# Side-chain substitutions in a minibinder for DNA gyrase subunit A

The target comes from Micrococcaceae DNA gyrase subunit A, part of the enzyme that supercoils bacterial DNA, and may represent a single domain. The site is a mostly helical surface that mixes charged side chains with nonpolar ones.

Target sequence: MDEDERHARDELATLEALLQAMDRRDEMFRVVDDSETVDEAIRRVGQLLGIGAVSSRAVIDLQVRRFTGGQRRAMASRAGELRSMLLDAR

Starting 94-residue minibinder: PSKEELRNEAINEAQDGGVALAKKFEEEGLLSKEDEDALFEMSKSLNKAFYENPGLPISDVIKMVKKEILKKIKNPKIKKAAKEVFDELIKKYS

Predicted starting complex, target first:
Amino acid sequence: MDEDERHARDELATLEALLQAMDRRDEMFRVVDDSETVDEAIRRVGQLLGIGAVSSRAVIDLQVRRFTGGQRRAMASRAGELRSMLLDAR
Amino acid sequence: PSKEELRNEAINEAQDGGVALAKKFEEEGLLSKEDEDALFEMSKSLNKAFYENPGLPISDVIKMVKKEILKKIKNPKIKKAAKEVFDELIKKYS
């Protein structure tokens, strides 16, 4: 796997983690509300969403403005582009 | 796009770029906690710098944050990679 392809897979995984968090926002905020520390929230959100610690930290740092319809659609569109590029890798 | 929209786009790209580097270097076994924290600070520092410097061109603010963040990164490979992320942002928003 070359460097560009690996970078695309990592970016896609991050975007998918953020999009899943947005889809499951009520569950995520319940977990965060029940957590005493940011580190605990990162661990528990990672368990909730089935994602690694770095991706979970990215979810916890997600700015609320990225939940707007336009920002969310842009993220989904970029994820689609990356999926398409990775399928067409020759 | 408005200046505010361009600022938000730059912040998003800094966040996504920093996270991508953190994932890469974690996979390689090279990511210290201190360097991870610096990579996650890229977007936060940029957001704060835009708030504190509303009259400066976007690329000038990115240059300020680049200097601040690179000082915090200890591993030279990670520092070089982060420099490249910032340089691309500076070029895009120049």
């Amino acid at each position: 796997m070359d460097e560009d392809e690996r970078h695309a897979r990592d970016e896609l995984a991050t975007l998918e983690a953020l999009l899943q968090a947005m889809d499951r926002r009520d569950e995520m905020f319940r977990v965060v509300d029940d957590s005493e520390t940011v580190d605990e929230a990162i661990r528990r959100v990672g368990q909730l969403l089935g994602i690694g610690a770095v991706s979970s930290r990215a979810v916890i740092d997600l700015q609320v403005r990225r939940f707007t319809g336009g920002q969310r659609r842009a993220m989904a569109s970029r994820a689609g582009e990356l999926r398409s590029m990775l399928l067409d890798a020759r | 796009p408005s200046k505010e929209e361009l600022r938000n786009e730059a912040i998003n790209e800094a966040q996504d770029g920093g996270v991508a580097l953190a994932k890469k270097f974690e996979e390689e076994g090279l990511l210290s906690k201190e360097d991870e924290d610096a990579l996650f600070e890229m977007s936060k520092s940029l957001n704060k710098a835009f708030y504190e410097n509303p009259g400066l061109p976007i690329s000038d603010v990115i240059k300020m944050v680049k200097k601040e963040i690179l000082k915090k990164i200890k591993n030279p490979k990670i520092k070089k990679a982060a420099k490249e992320v910032f340089d691309e942002l500076i070029k895009k928003y120049s």

All structures here are models, and every statement about binding is a prediction drawn from a computed assessment of the interface.

The binder faces the site with its first two helices. Each variant is built on and compared with the template, the best design up to that point. Substitutions are always in the binder.

## V19->K, K24->R and E36->V

Together, these substitutions are predicted to diminish binding sharply. In the template, V19 rests against target T14 and A58, while K24 and E36 form salt bridges with target E3 and R57. The variant cannot be placed reliably on the target. Crowding a lysine into valine's spot may be costly, but the individual effects cannot be separated. The template stays.

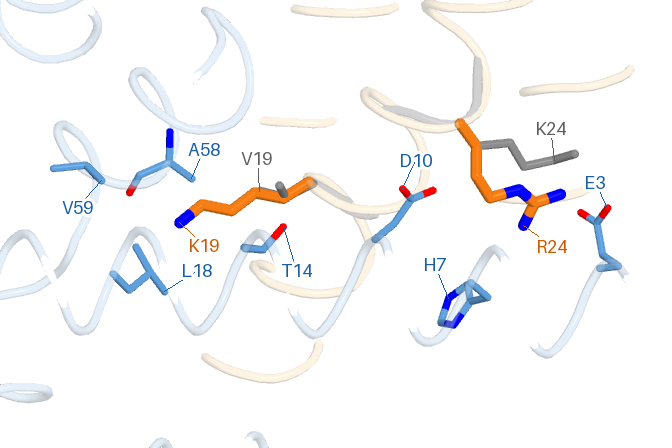
V19->K and K24->R overlaid on the template's pose near target E3, T14 and A58, with old side chains gray, new ones orange and target residues blue. These views use one predicted model apiece and draw its polar contacts as dashes; the text goes by what most predictions agree on, which may be fewer bonds.

## A22->K

A22->K ranks far lower and is dropped. The alanine in helix 1 only grazes target V54, and with lysine the model finds no convincing arrangement of the complex. There may be too little room here for a long, charged side chain.

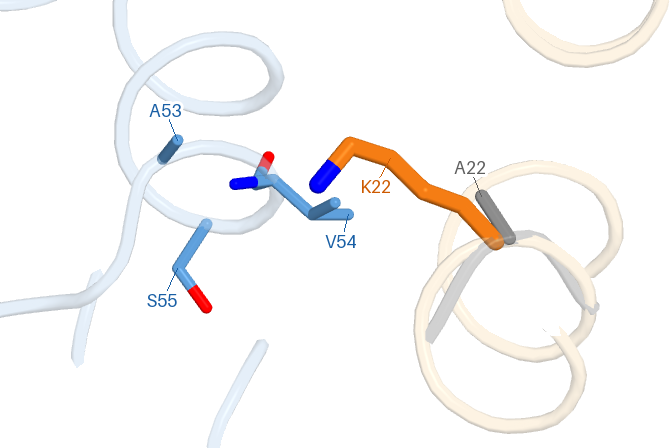
A22->K overlaid on the template's pose, beside target A53, V54 and S55.

## K23->R, E28->S and F40->L

This combination is expected to hurt, so the template stands. Originally, K23 lies against target D10 and V54, E28 pairs with target R6, and F40 covers target V54, R57 and A58. The variant's placement is uncertain, which leaves its contacts unknown and the cause unresolved.

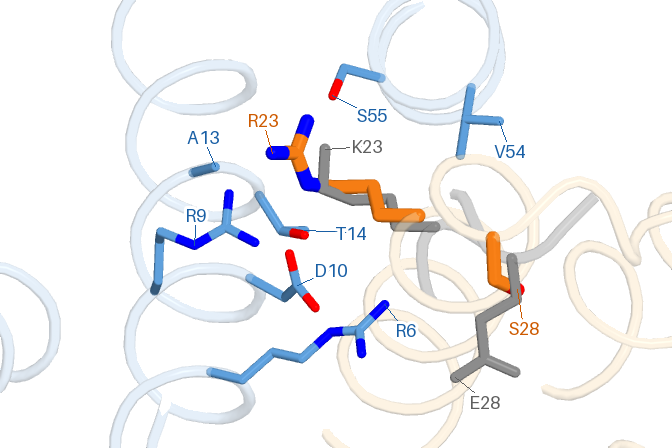
K23->R and E28->S, with target R6, D10 and V54.

## Q15->F

Phenylalanine at position 15 is predicted to boost binding substantially. In helix 1, Q15 hydrogen-bonds to target R66 and the backbone of D61. F15 gives up those bonds and nestles against target L18, A58, D61 and L62, while binder K23 loses contact with target D10. Covering this largely nonpolar patch seems to be worth more than the glutamine's hydrogen bonds. This variant becomes the template.

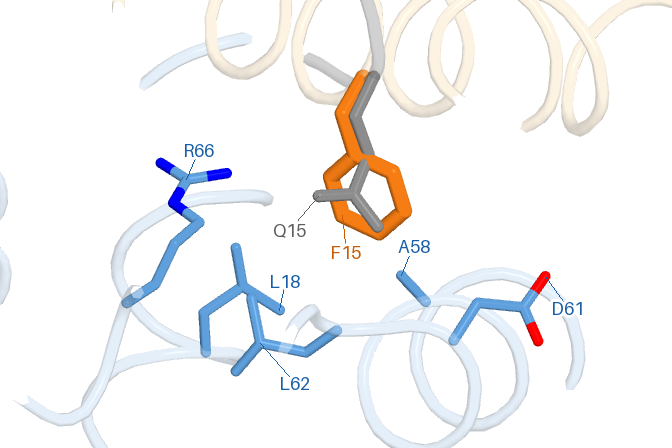
Q15->F among target L18, A58, D61, L62 and R66.

## F40->S

Serine here is predicted to destabilize the complex severely. From helix 2, the template's F40 spreads across target V54, R57, A58 and D61. S40 offers just a hydrogen bond to R57, and binder K23 loses a hydrogen bond to target S55. A small polar group probably leaves too much of this surface uncovered, and F40 is kept.

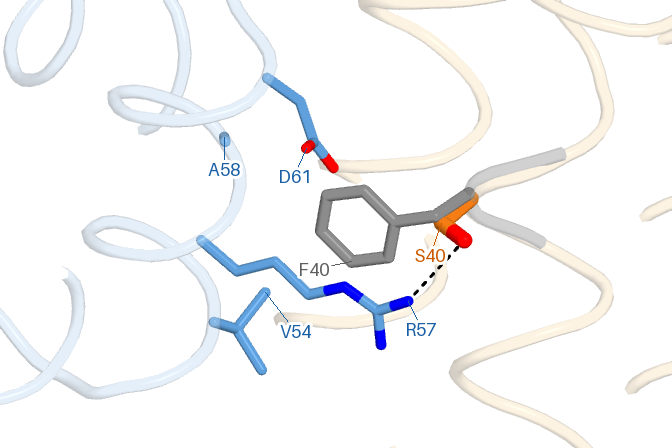
F40->S opposite target V54, R57, A58 and D61.

## K23->L

This variant ranks higher. K23 in helix 1 touches target V54 and hydrogen-bonds to S55, whereas L23 fits against both A13 and V54. Binder E27 also gains a salt bridge with target R9. Leucine plausibly suits these nonpolar neighbors better than a charged side chain does. L23 joins F15 in the template.

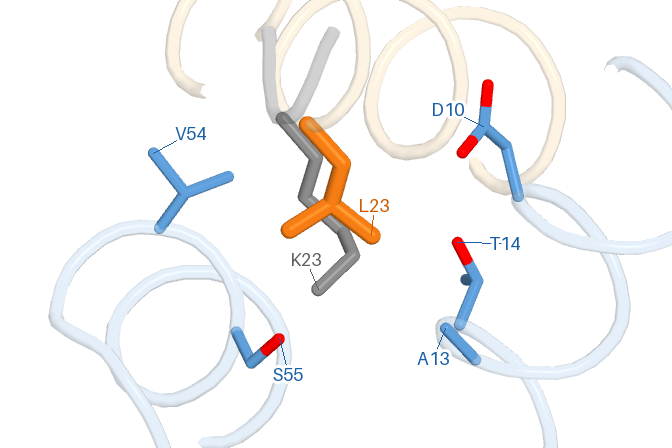
K23->L near target A13, V54 and S55.

## F40->L

On its own, F40->L is expected to hurt. The leucine still reaches target R57 but misses V54 and A58, which the ring covers. Being hydrophobic is apparently not enough at this position, where breadth also seems to count. The template is unchanged.

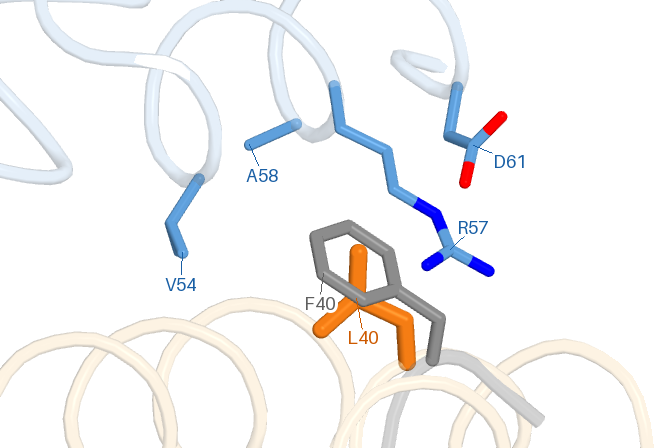
F40->L facing target V54, R57 and A58.

## G17->N, K24->R and E27->R

These helix 1 substitutions are predicted to stabilize the complex. Where G17 has no consistent partner, N17 leans on target H7 and hydrogen-bonds to it. R24 packs against target R6, although, like K24, it puts a positive charge near that arginine. E27 pairs with target R9 but sits close to the acidic D10, and R27 turns that likely repulsion into a salt bridge with D10.

Binder N8 also gains a hydrogen bond to target R65, and binder A20 and L21 now meet target E11 and H7, respectively. No single substitution can take the credit, and all three enter the template.

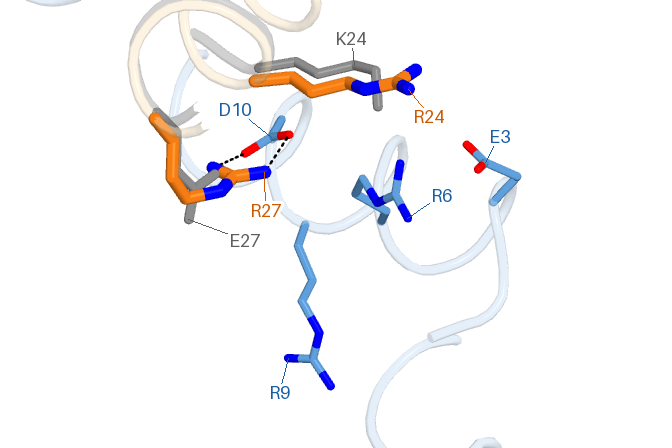
K24->R and E27->R alongside target R6, R9 and D10.

## N17->R

Arginine at position 17 ranks lower, so N17 remains. Both side chains touch target H7 and hydrogen-bond to it, but in the variant binder L21 no longer reaches H7. The longer arginine may disturb the fit around the histidine, though the contacts offer only that clue.

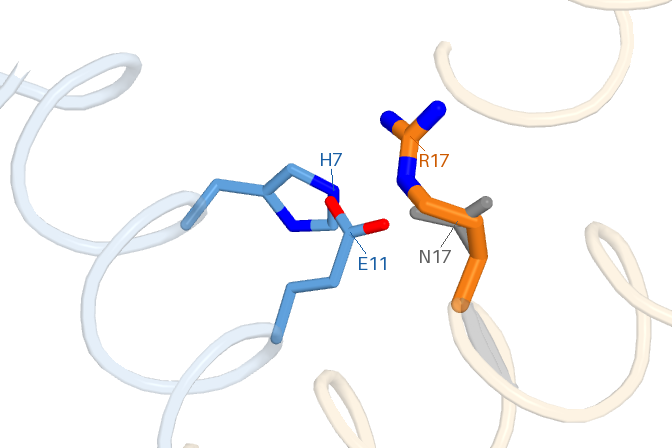
N17->R next to target H7 and E11.

## A20->L

This substitution is predicted to diminish binding and is left out. A20 sits against target D10 and E11, and L20 extends to H7 as well. Binder F15, R27 and F40 pick up contacts with target L62, R6 and D61, respectively, but F15 loses target L18 and N17 loses its hold on H7. The added bulk seems to shift the interface, trading useful contacts for less valuable ones.

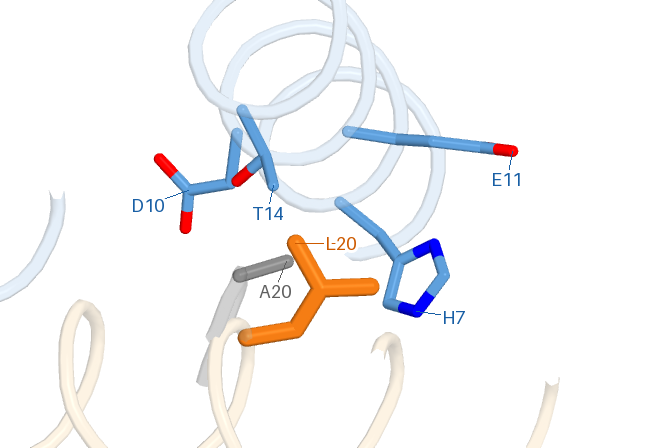
A20->L with target H7, D10, E11 and T14.

## N8->Q, N12->D and F15->Y

The three together are expected to hurt. Q8 still touches target R65 but lacks the hydrogen bond of N8. D12 stays against target R66 and forms salt bridges with R65 and R66, at the cost of N12's hydrogen bond to Q71. Y15 hydrogen-bonds to the backbone of target A58 and L62 but loses the contact F15 makes with L18.

The new polar interactions may not repay what is lost, although no substitution can be singled out. The template stays.

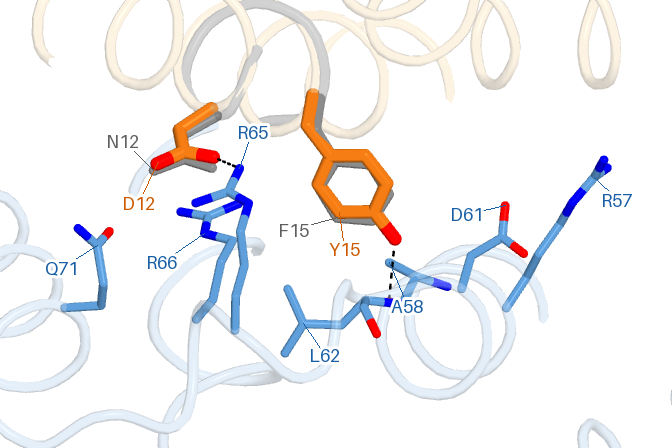
F15->Y and N12->D near target A58, L62, R65, R66 and Q71.

## V19->I

Isoleucine leaves predicted binding about the same. It rests on target T14 and A58 just as valine does, and binder F15 gains contact with target L62. The spot appears to accept either branched nonpolar side chain, and the template keeps V19.

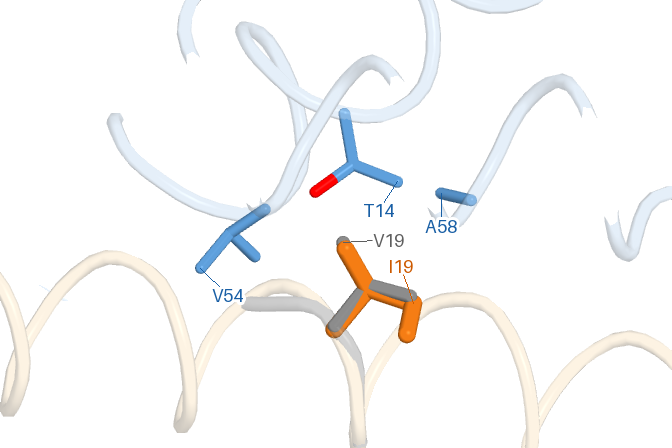
V19->I beside target T14, V54 and A58.

## R24->H

This variant ranks about level with the template, which retains R24. Histidine preserves the packing against target R6 and removes the close approach of like charges. That repulsion may therefore matter little, or its relief may be offset in ways the contacts do not show.

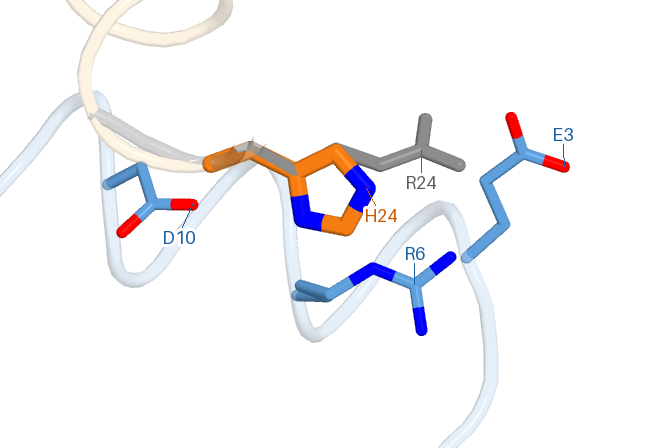
R24->H with target E3, R6 and D10.

## F40->V

Valine is predicted to destabilize the complex, and F40 stays. Of the ring's target partners, V54, R57 and A58, only R57 remains. Binder E36 also stops packing against R57, and binder K44 loses its salt bridge with target D61. As with serine and leucine, the smaller side chain seems unable to span the patch.

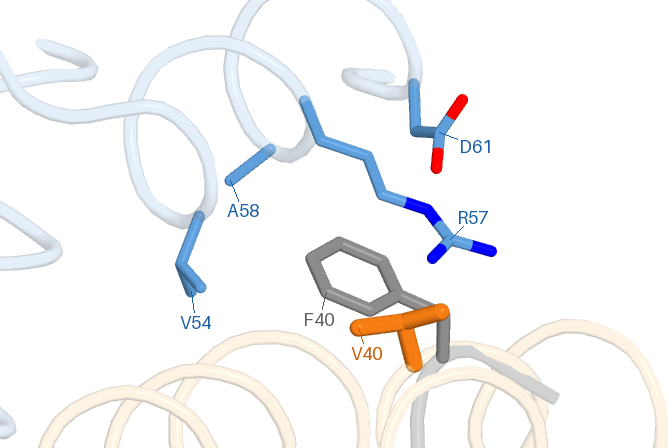
F40->V across from target V54, R57, A58 and D61.

## E28->I, K33->D and D37->F

This set ranks lower and is not adopted. In the template, E28 and D37 form salt bridges with target R6 and R57, respectively, while K33 sits near the like-charged R57. None of the replacements holds a stable contact with the target. Losing the salt bridges probably outweighs any relief from removing the lysine, though the changes are only tested together.

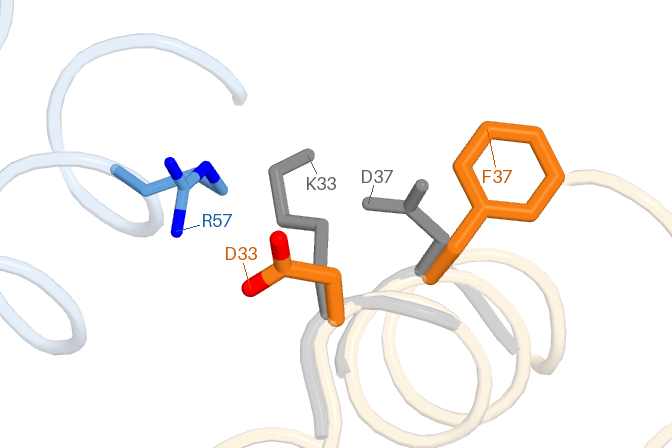
K33->D and D37->F near target R57.

## F15->E, A20->N and E26->Y

These substitutions are predicted to diminish binding greatly. E15 forms a salt bridge with target R66 in place of the ring's packing on L18, A58 and D61. N20 keeps target E11, loses D10 and hydrogen-bonds to T14. Y26 touches target V54, as E26 does.

Elsewhere, binder I11 and R24 gain contacts with target R65 and H7, respectively, while N8 lets go of R65 and N17 loses its hydrogen bond to H7. Given the Q15->F result, losing the ring is a likely contributor, though it is not isolated here. The template stands.

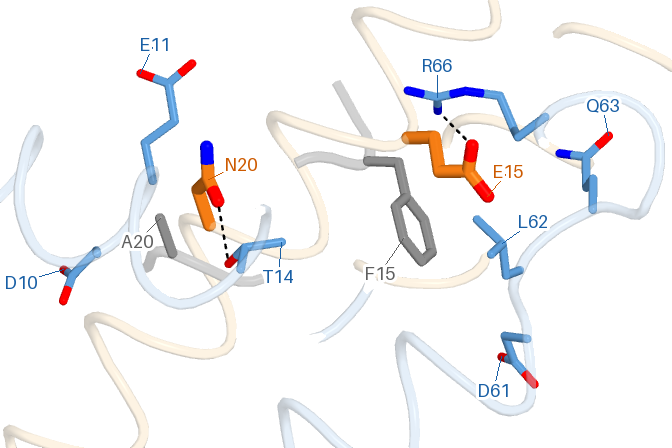
F15->E and A20->N, with target D10, E11, T14, D61 and R66.

## The final design

The best design carries Q15->F, G17->N, K23->L, K24->R and E27->R. It ranks far higher than the starting binder, and its interface is modeled with confidence.

Final sequence: PSKEELRNEAINEAFDNGVALALRFEREGLLSKEDEDALFEMSKSLNKAFYENPGLPISDVIKMVKKEILKKIKNPKIKKAAKEVFDELIKKYS

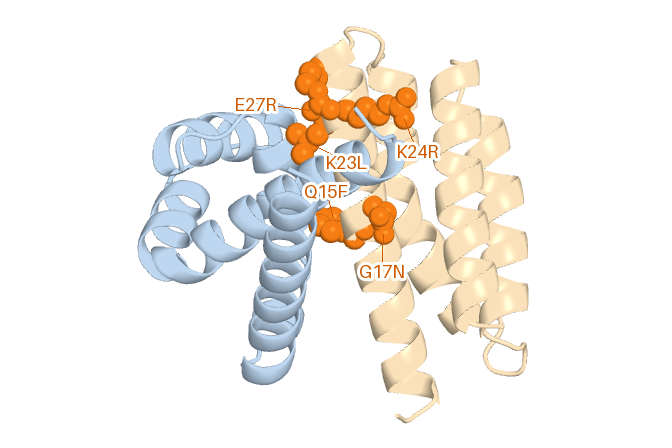
The final complex, with the target pale blue, the binder pale orange and side chains that differ from the start as orange spheres.

## What this target wants from a binder

The predictions favor broad aromatic side chains at binder positions 15 and 40. F15 covers target L18, A58 and D61, and F40 covers target V54, R57 and A58. Nearby, they favor leucine over lysine at 23, against target V54, and accept valine or isoleucine at 19, against target T14 and A58.

Around this core, the preferred design uses polar and charged partners. Binder N17 meets target H7, while N8 and N12 hydrogen-bond to target R65 and Q71. Acidic binder residues pair with target arginines: D16 with R66, E28 with R6, and E36 and D37 with R57. Binder R27 and K44 pair with target D10 and D61. Most of these pairings are not tested individually, so their separate value is less certain. Position 24 tolerates arginine or histidine.

The predictions argue against shrinking F40, lengthening N17 to arginine, or replacing the small A20 and A22 with leucine and lysine, respectively. Combinations that replace F15 or remove E28 and D37 also fare worse. Extra hydrogen bonds and salt bridges are not expected to help when they cost coverage of the target's nonpolar patches.